# Editing a nanobody against a bacterial thiamine-binding protein

The target was a bacterial thiamine-binding protein.

Target sequence: MAILQISIIPMGTKTTSVSDYIADVQDFLRERGTPHELHDMGTIIYGNAQDLFALAAQLHELPFVKGSSRVVTNIVVDDRRDKEHGPGEKKASVLRILSARDNEK

Starting nanobody, numbered sequentially: EVQLVESGGGLVKPGGSLRLSCAASGFTSSNRWNFWFRQAPGKEREFVSAIRQSGRTSYADSVKGRFTISRDNAKNSLYLQMNSLRAEDTAVYYCVTLLFGRYDIDRYWGQGTLVTVSS

A model of the two together, with the target as the first chain:
């Protein structure tokens, strides 16, 4: 499972507020049933990485529909894969090391 | 083939009312957002109103309280009730539909219907 953080900054528009675009992002995600959280720094979305990148592309397009001429979108993806990469001692050993560091807290 | 056809435009005096309709065909999904946009002569196209898949609506500040968007999913039809019309509402009005696929957004525009508000 991955986590994607997105913030969308529409530019080049005189009539559209940032809050309106944030509301559209929330509506879009609610309507799809996508797990998400709104924060001051942006929106956090949960899912598999391929779906999250496709979703981010759709969200980037929304301000253009409403008349924006330029959009700056900040995206951070944390794609943490806590599964074995295959059977075998080398892979199992690496996975134990990574799991121990993730669980040290 | 996706088609959007607007109707209901015309000449109306200030303070009057018009109801725009948009007939949609060529898609069967209710998984869409619908919009009204308008473009006055010499101006950029501007957002007027939206209705989302959920039924939630929004309006440009300039039309709030005067315009009402609605949709009949069974008829694939979109409506805009325009009341208390003003000269600045004069524009070509466009029906717009966004279809959301898994990996893409398809955007469709109608050809527009002219609304003229003049004394």
């Amino acid at each position: 499972m991955a986590i994607l953080q997105i913030s969308i900054i529409p530019m080049g528009t005189k009539t559209t507020s940032v809050s309106d675009y944030i509301a559209d992002v929330q509506d879009f995600l609610r309507e799809r049933g996508t797990p998400h959280e709104l924060h001051d720094m942006g929106t956090i979305i949960y899912g598999n990485a391929q779906d999250l990148f496709a979703l981010a592309a759709q969200l980037h397009e929304l301000p253009f529909v409403k008349g924006s001429s330029r959009v700056v979108t900040n995206i951070v993806v944390d794609d943490r894969r806590d599964k074995e990469h295959g059977p075998g001692e080398k892979k199992a050993s690496v996975l134990r090391i990574l799991s121990a560091r993730d669980n040290e807290k | 083939e996706v088609q959007l056809v607007e109707s209901g435009g015309g000449l109306v005096k200030p303070g009057g009312s018009l109801r725009l309709s948009c007939a949609a065909s060529g898609f069967t999904s209710s998984n869409r957002w619908n919009f009204w946009f308008r473009q006055a002569p010499g101006k950029e196209r501007e957002f007027v109103s939206a209705i989302r898949q959920s039924g939630r609506t929004s309006y440009a500040d300039s039309v709030k309280g005067r315009f009402t968007i609605s949709r009949d999913n069974a008829k694939n039809s979109l409506y805009l009730q325009m009341n208390s019309l003003r000269a600045e509402d004069t524009a070509v009005y466009y029906c717009v539909t966004l279809l959301f696929g898994r990996y893409d957004i398809d955007r469709y525009w109608g050809q527009g219907t002219l609304v003229t508000v003049s004394s």

Every structure here was computed, and every statement about binding is a prediction from a modelled interface, not a measurement.

## The binding loops

The first variant, W33Y + R102Y, ranked lower than the start. It put tyrosines into CDR1 and CDR3, but neither nanobody could be placed reliably on the target, so contacts could not explain the difference. The start remained the current lead.

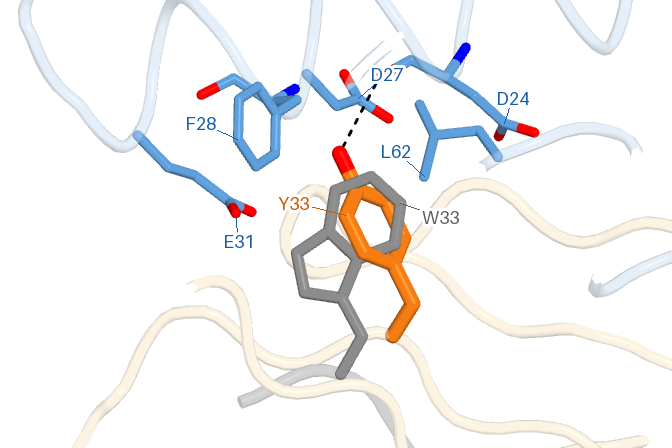
W33Y is shown with target D24, F28 and E31, with the old side chain gray, the new one orange and target residues blue. Here and below, any dashes link polar atoms that lie close in one sampled model; some don't hold up in repeat predictions, and the text doesn't count them.

S54G + I105L ranked far higher and became the current lead. The nanobody now took a defined position on a mostly helical surface. In CDR2, the backbone of G54 hydrogen-bonded to target E31, while L105 in CDR3 lay against target Q58. Either glycine's flexibility or leucine's different branching could have helped.

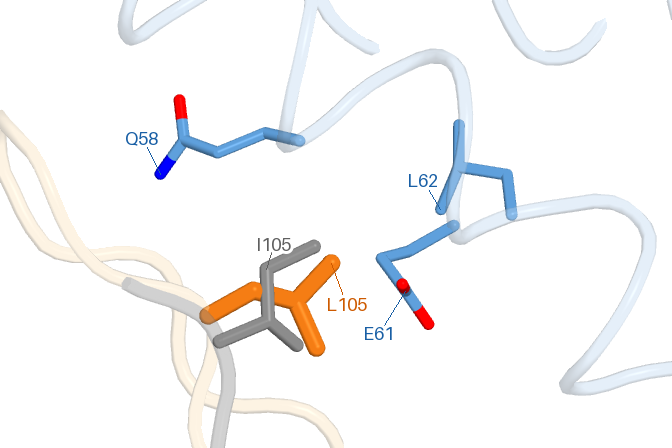
I105L is shown with target Q58, E61 and L62.

## CDR2 and the acidic helix

R52Y + G54S left predicted binding about the same and was not kept. Binder R52 had formed salt bridges with target D20 and D24, but sat close to the like charge of target K66. Tyrosine hydrogen-bonded to D24 and K66 instead, plausibly an even trade. The restored serine lost the backbone bond to target E31, hinting that the earlier gain had not depended on glycine.

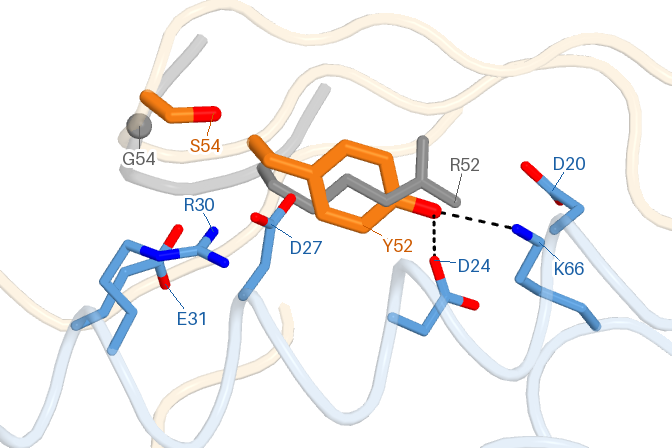
R52Y + G54S is shown with target D20, D24, E31 and K66.

Predicted binding was far weaker with R56K + R102E. Binder R56 had formed salt bridges with target D20, D24 and D27, and binder R102 with target D51. The variant had no dependable placement. Lysine may have spanned the aspartates less well than arginine's broad guanidinium group, and glutamate would probably have repelled D51.

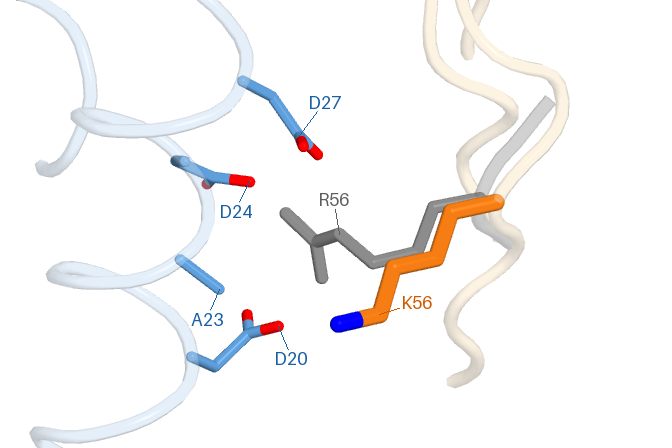
R56K is overlaid on the earlier pose beside target D20, A23, D24 and D27.

## Around target F28 and E31

W33V + R107N also ranked far lower, and its position on the target was uncertain. Binder W33 had covered target D24, D27, F28 and L62 and hydrogen-bonded to E31. Binder R107 had paired with target E61 and rested against V65. Valine offered neither tryptophan's broad face nor its hydrogen-bond donor, a likely cost, although the edits were not separated.

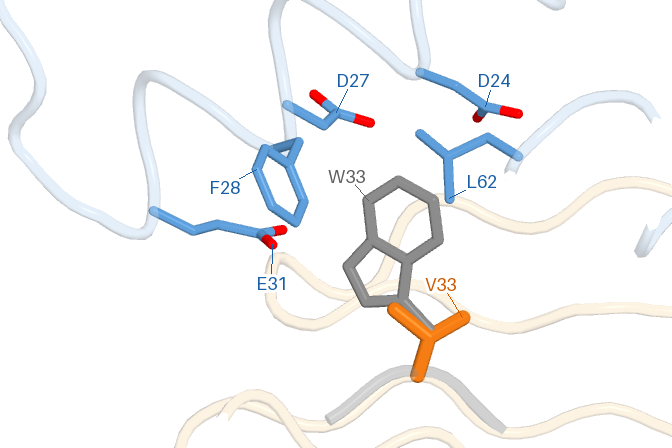
W33V is overlaid on the earlier pose beside target D24, D27, F28, E31 and L62.

R52Y + G54S + F100K was predicted to improve binding and became the current lead. The CDR2 pair had been neutral by itself, so the gain pointed to F100K, at least in this background. Binder F100 had touched target F28 and L62. Lysine kept the F28 contact and added a salt bridge to target E31, its hydrocarbon stem and charged tip apparently suiting an aromatic ring beside an acid. Elsewhere, binder S58 gained hydrogen bonds to target D20 and K66, while binder R107 lost its salt bridge.

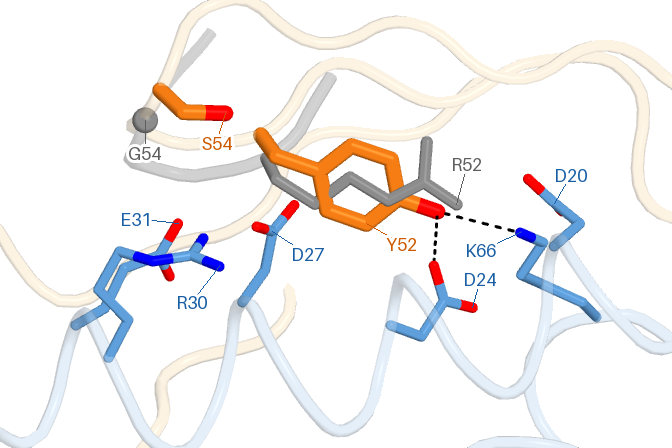
R52Y + G54S is shown with target D20, D24, D27, E31 and K66.

Q53H + K100W ranked about level with the current lead, which stayed. Tryptophan still lay against target F28 but gave up the salt bridge to E31. Meanwhile, binder H53 hydrogen-bonded to that glutamate, and binder R107 regained target E61. These contacts may have compensated, so a positive charge at position 100 did not appear essential.

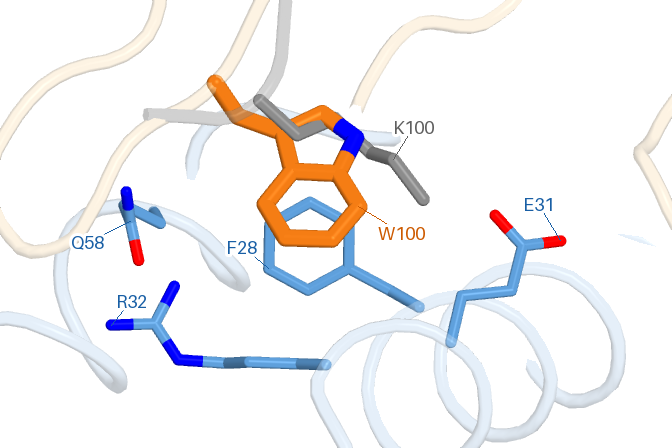
K100W is shown with target F28, E31, R32 and Q58.

## CDR3 and the helix carrying target Q58

N31D + L105Y was predicted to impair binding severely, and no reliable complex emerged. Binder N31 had only grazed target E31, whereas L105 had nestled against target F28 and Q58. Tyrosine may have been too bulky for that space, and aspartate would have brought a negative charge near the glutamate.

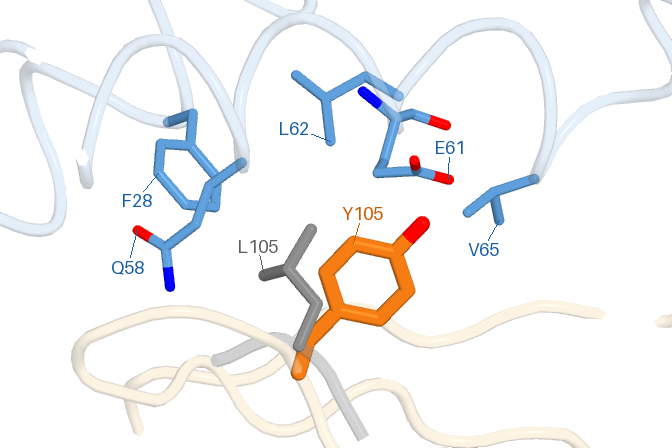
L105Y is shown with target F28, Q58, E61 and L62.

With S29L + R107L, predicted binding was stronger, and both edits were carried forward. Binder position 29 made no lasting target contact before or after. Leucine at 107 merely brushed target V65, where arginine had packed, and binder G101 lost a backbone hydrogen bond to target R32. The contacts did not explain this gain.

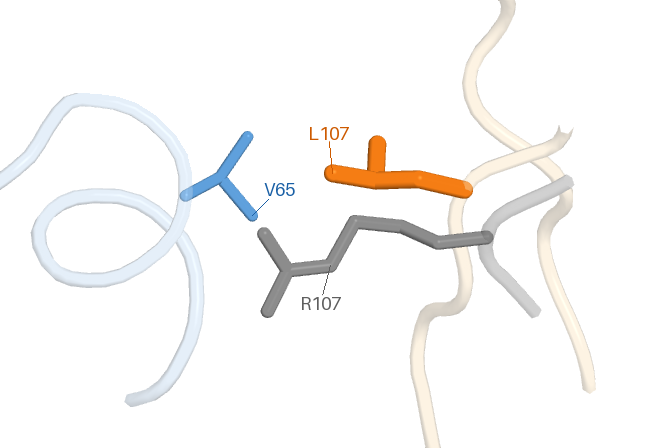
R107L is shown with target V65.

## Across the two helices

Q53R + R56N + L107W ranked far below the current lead and could not be positioned with confidence. Binder Q53 had lain against target E31, R56 had engaged the target's aspartate cluster, and L107 had skimmed target V65. Removing the charge at 56 was a plausible cause, though the larger side chains at 53 and 107 could also have interfered.

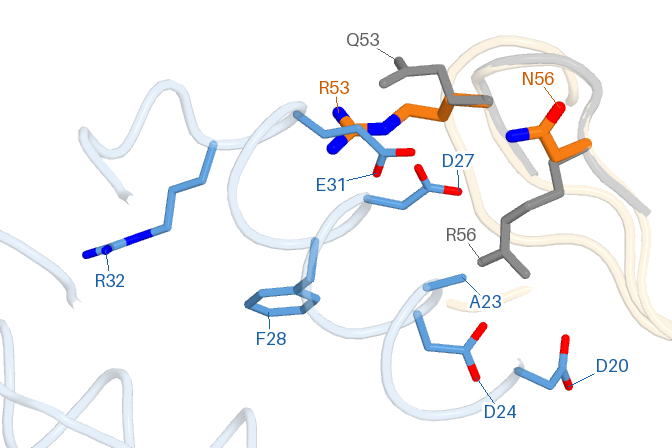
Q53R + R56N is overlaid on the earlier pose beside target D20, D24, D27 and E31.

F35V + L105S made predicted binding much weaker. Binder F35 had rested on target V65, and L105 had by now settled among target F28, Q58, E61 and L62. Both edits removed nonpolar surface, which may be why the variant found no well-defined position.

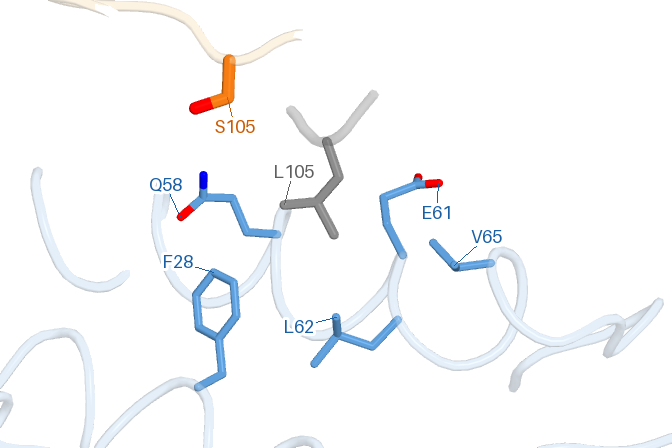
L105S is overlaid on the earlier pose beside target F28, Q58, E61 and L62.

Y52D + D104P was predicted to impair binding greatly, again leaving the placement unresolved. Binder Y52 had hydrogen-bonded to target D24 and K66, so aspartate there would have faced another acid. Binder D104 had bonded to target Q58 through its backbone, a geometry that proline could have disturbed.

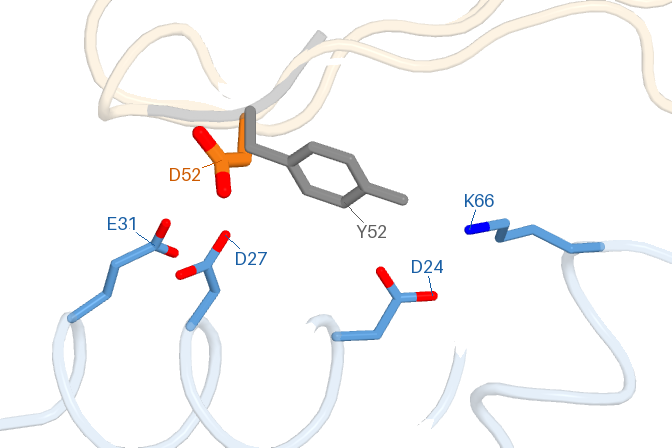
Y52D is overlaid on the earlier pose beside target D24, D27, E31 and K66.

## The aspartate cluster

Y52V + R56K ranked far lower and gave no trustworthy pose. Valine could not supply tyrosine's side-chain hydrogen bonds to target D24 and K66. Lysine again preserved the charge facing the target aspartates, suggesting that arginine's shape mattered too, although R56K was never tried alone.

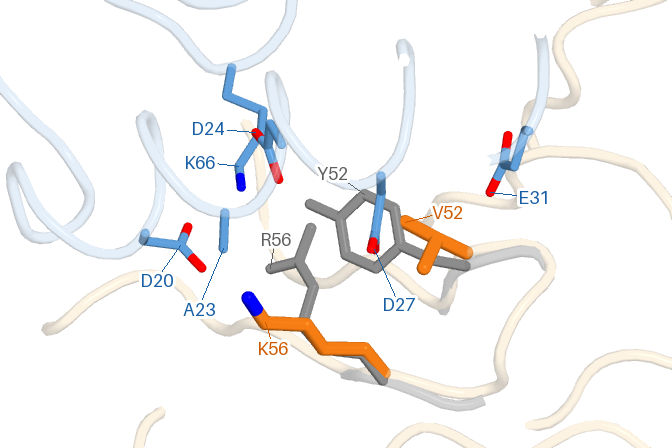
Y52V + R56K is overlaid on the earlier pose beside target D20, D24, D27 and K66.

For R56N + D104L, predicted binding was also far weaker, but here the new contacts could be read. Binder N56 scarcely reached target D27, losing the salt bridges to the cluster and the hydrogen bond to the backbone of target A23. Binder L104 lost the backbone bond to target Q58, and K100 lost its salt bridge to target E31. The loss of polar anchors in both loops probably accounted for the drop.

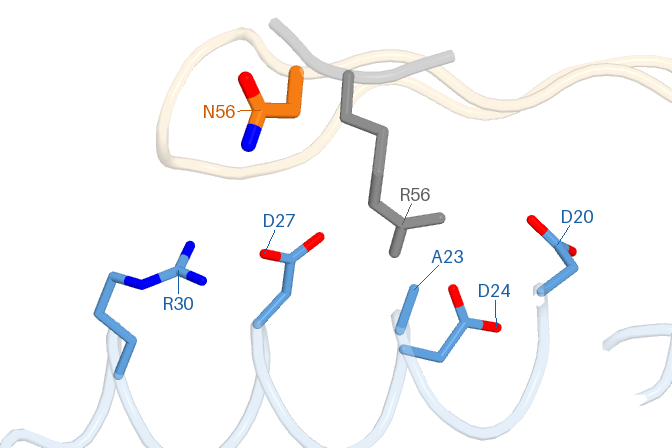
R56N is shown with target D20, A23, D24 and D27.

## The nonpolar centre and its rim

F35I + Y52W + L105N ranked much lower. Binder I35 made only glancing contact with target V65, and W52 lay against target D24 and D27 without tyrosine's hydrogen bonds. Binder N105 hydrogen-bonded to target Q58 and still touched F28, but no longer packed against E61 or L62. Binder D61 also lost its backbone bond to target T15. The new polar contacts apparently did not repay these losses.

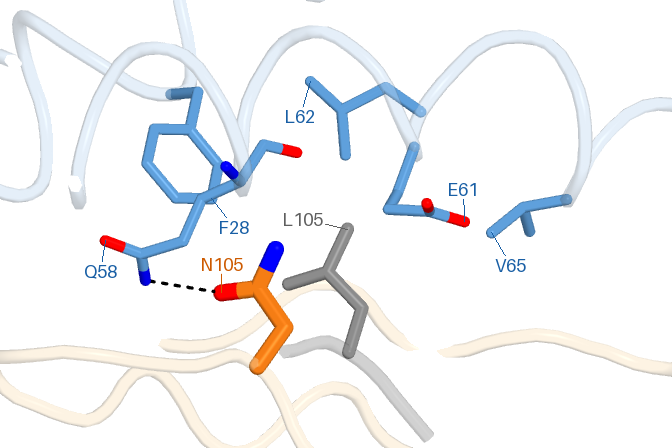
L105N is shown with target F28, Q58, E61 and L62.

Y52P + Y103W left the ranking essentially unchanged and was not adopted. Proline touched target D27 but lost tyrosine's hydrogen bonds, and binder W33 lost some packing. In return, binder W103 reached target F53 as well as A54, while binder S54 and D61 gained hydrogen bonds to target D27 and T15, respectively. Tyrosine at 52 was therefore replaceable in this setting, perhaps because of those gains.

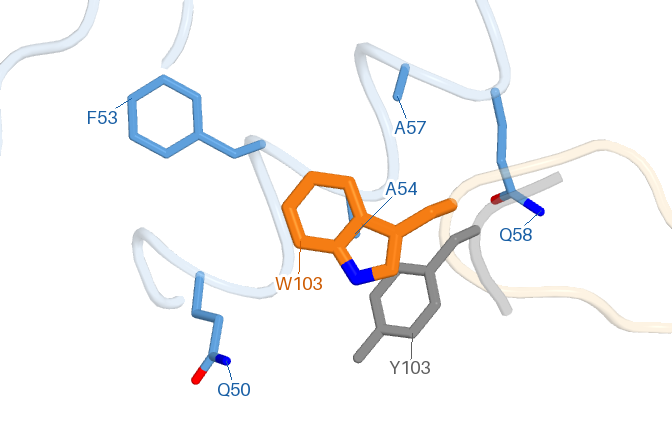
Y103W is shown with target F53, A54 and A57.

W33N + R102N was predicted to impair binding sharply, with no dependable complex. Asparagine was probably too small to replace binder W33 across the surface around target F28 and L62. At binder position 102, it removed a like charge near target R32, but also the partner for target D51. Either edit could have contributed.

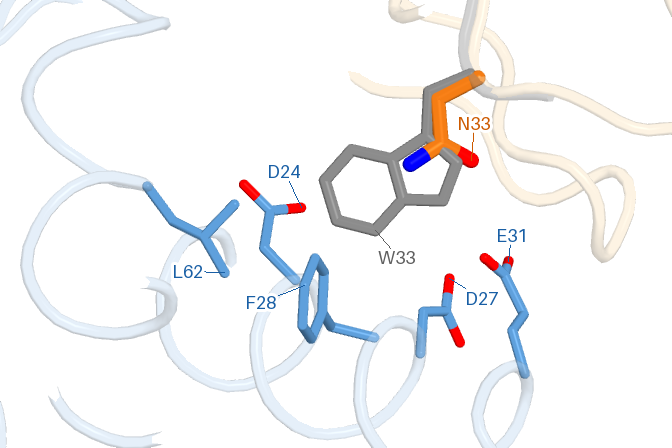
W33N is overlaid on the earlier pose beside target D24, D27, F28, E31 and L62.

## The whole interface

The best design carried S29L + R52Y + F100K + I105L + R107L, with position 54 back to serine. It ranked far higher than the start and had a confidently predicted interface.

Final sequence: EVQLVESGGGLVKPGGSLRLSCAASGFTLSNRWNFWFRQAPGKEREFVSAIYQSGRTSYADSVKGRFTISRDNAKNSLYLQMNSLRAEDTAVYYCVTLLKGRYDLDLYWGQGTLVTVSS

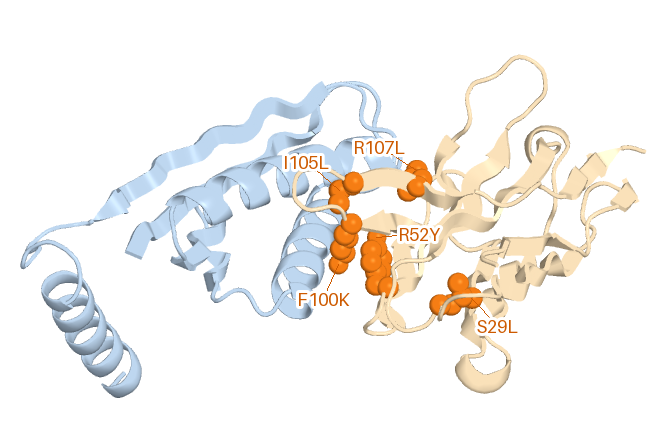
The final complex is shown with the target pale blue, the binder pale orange and side chains that differ from the start as orange spheres.

The predictions favored a nonpolar centre with well-matched polar groups around it. At the centre, binder W33 and L105 covered target F28 and L62, with binder F35 against target V65. Around them, arginine at binder position 56 met target D20, D24 and D27, and arginine at 102 met target D51. Binder Y52 and S58 supplied hydrogen bonds to the aspartates and target K66, while the CDR3 backbone held target Q58. Position 100 suited a side chain that could lie against target F28, preferably with a polar partner for target E31 there or nearby.

The predictions disfavored variants that shrank binder W33 or F35, replaced R56, put a small polar or bulky aromatic residue at 105, or pointed acids at the target's acids. Because those edits came in combinations, the evidence was firmer for this overall pattern than for any single position.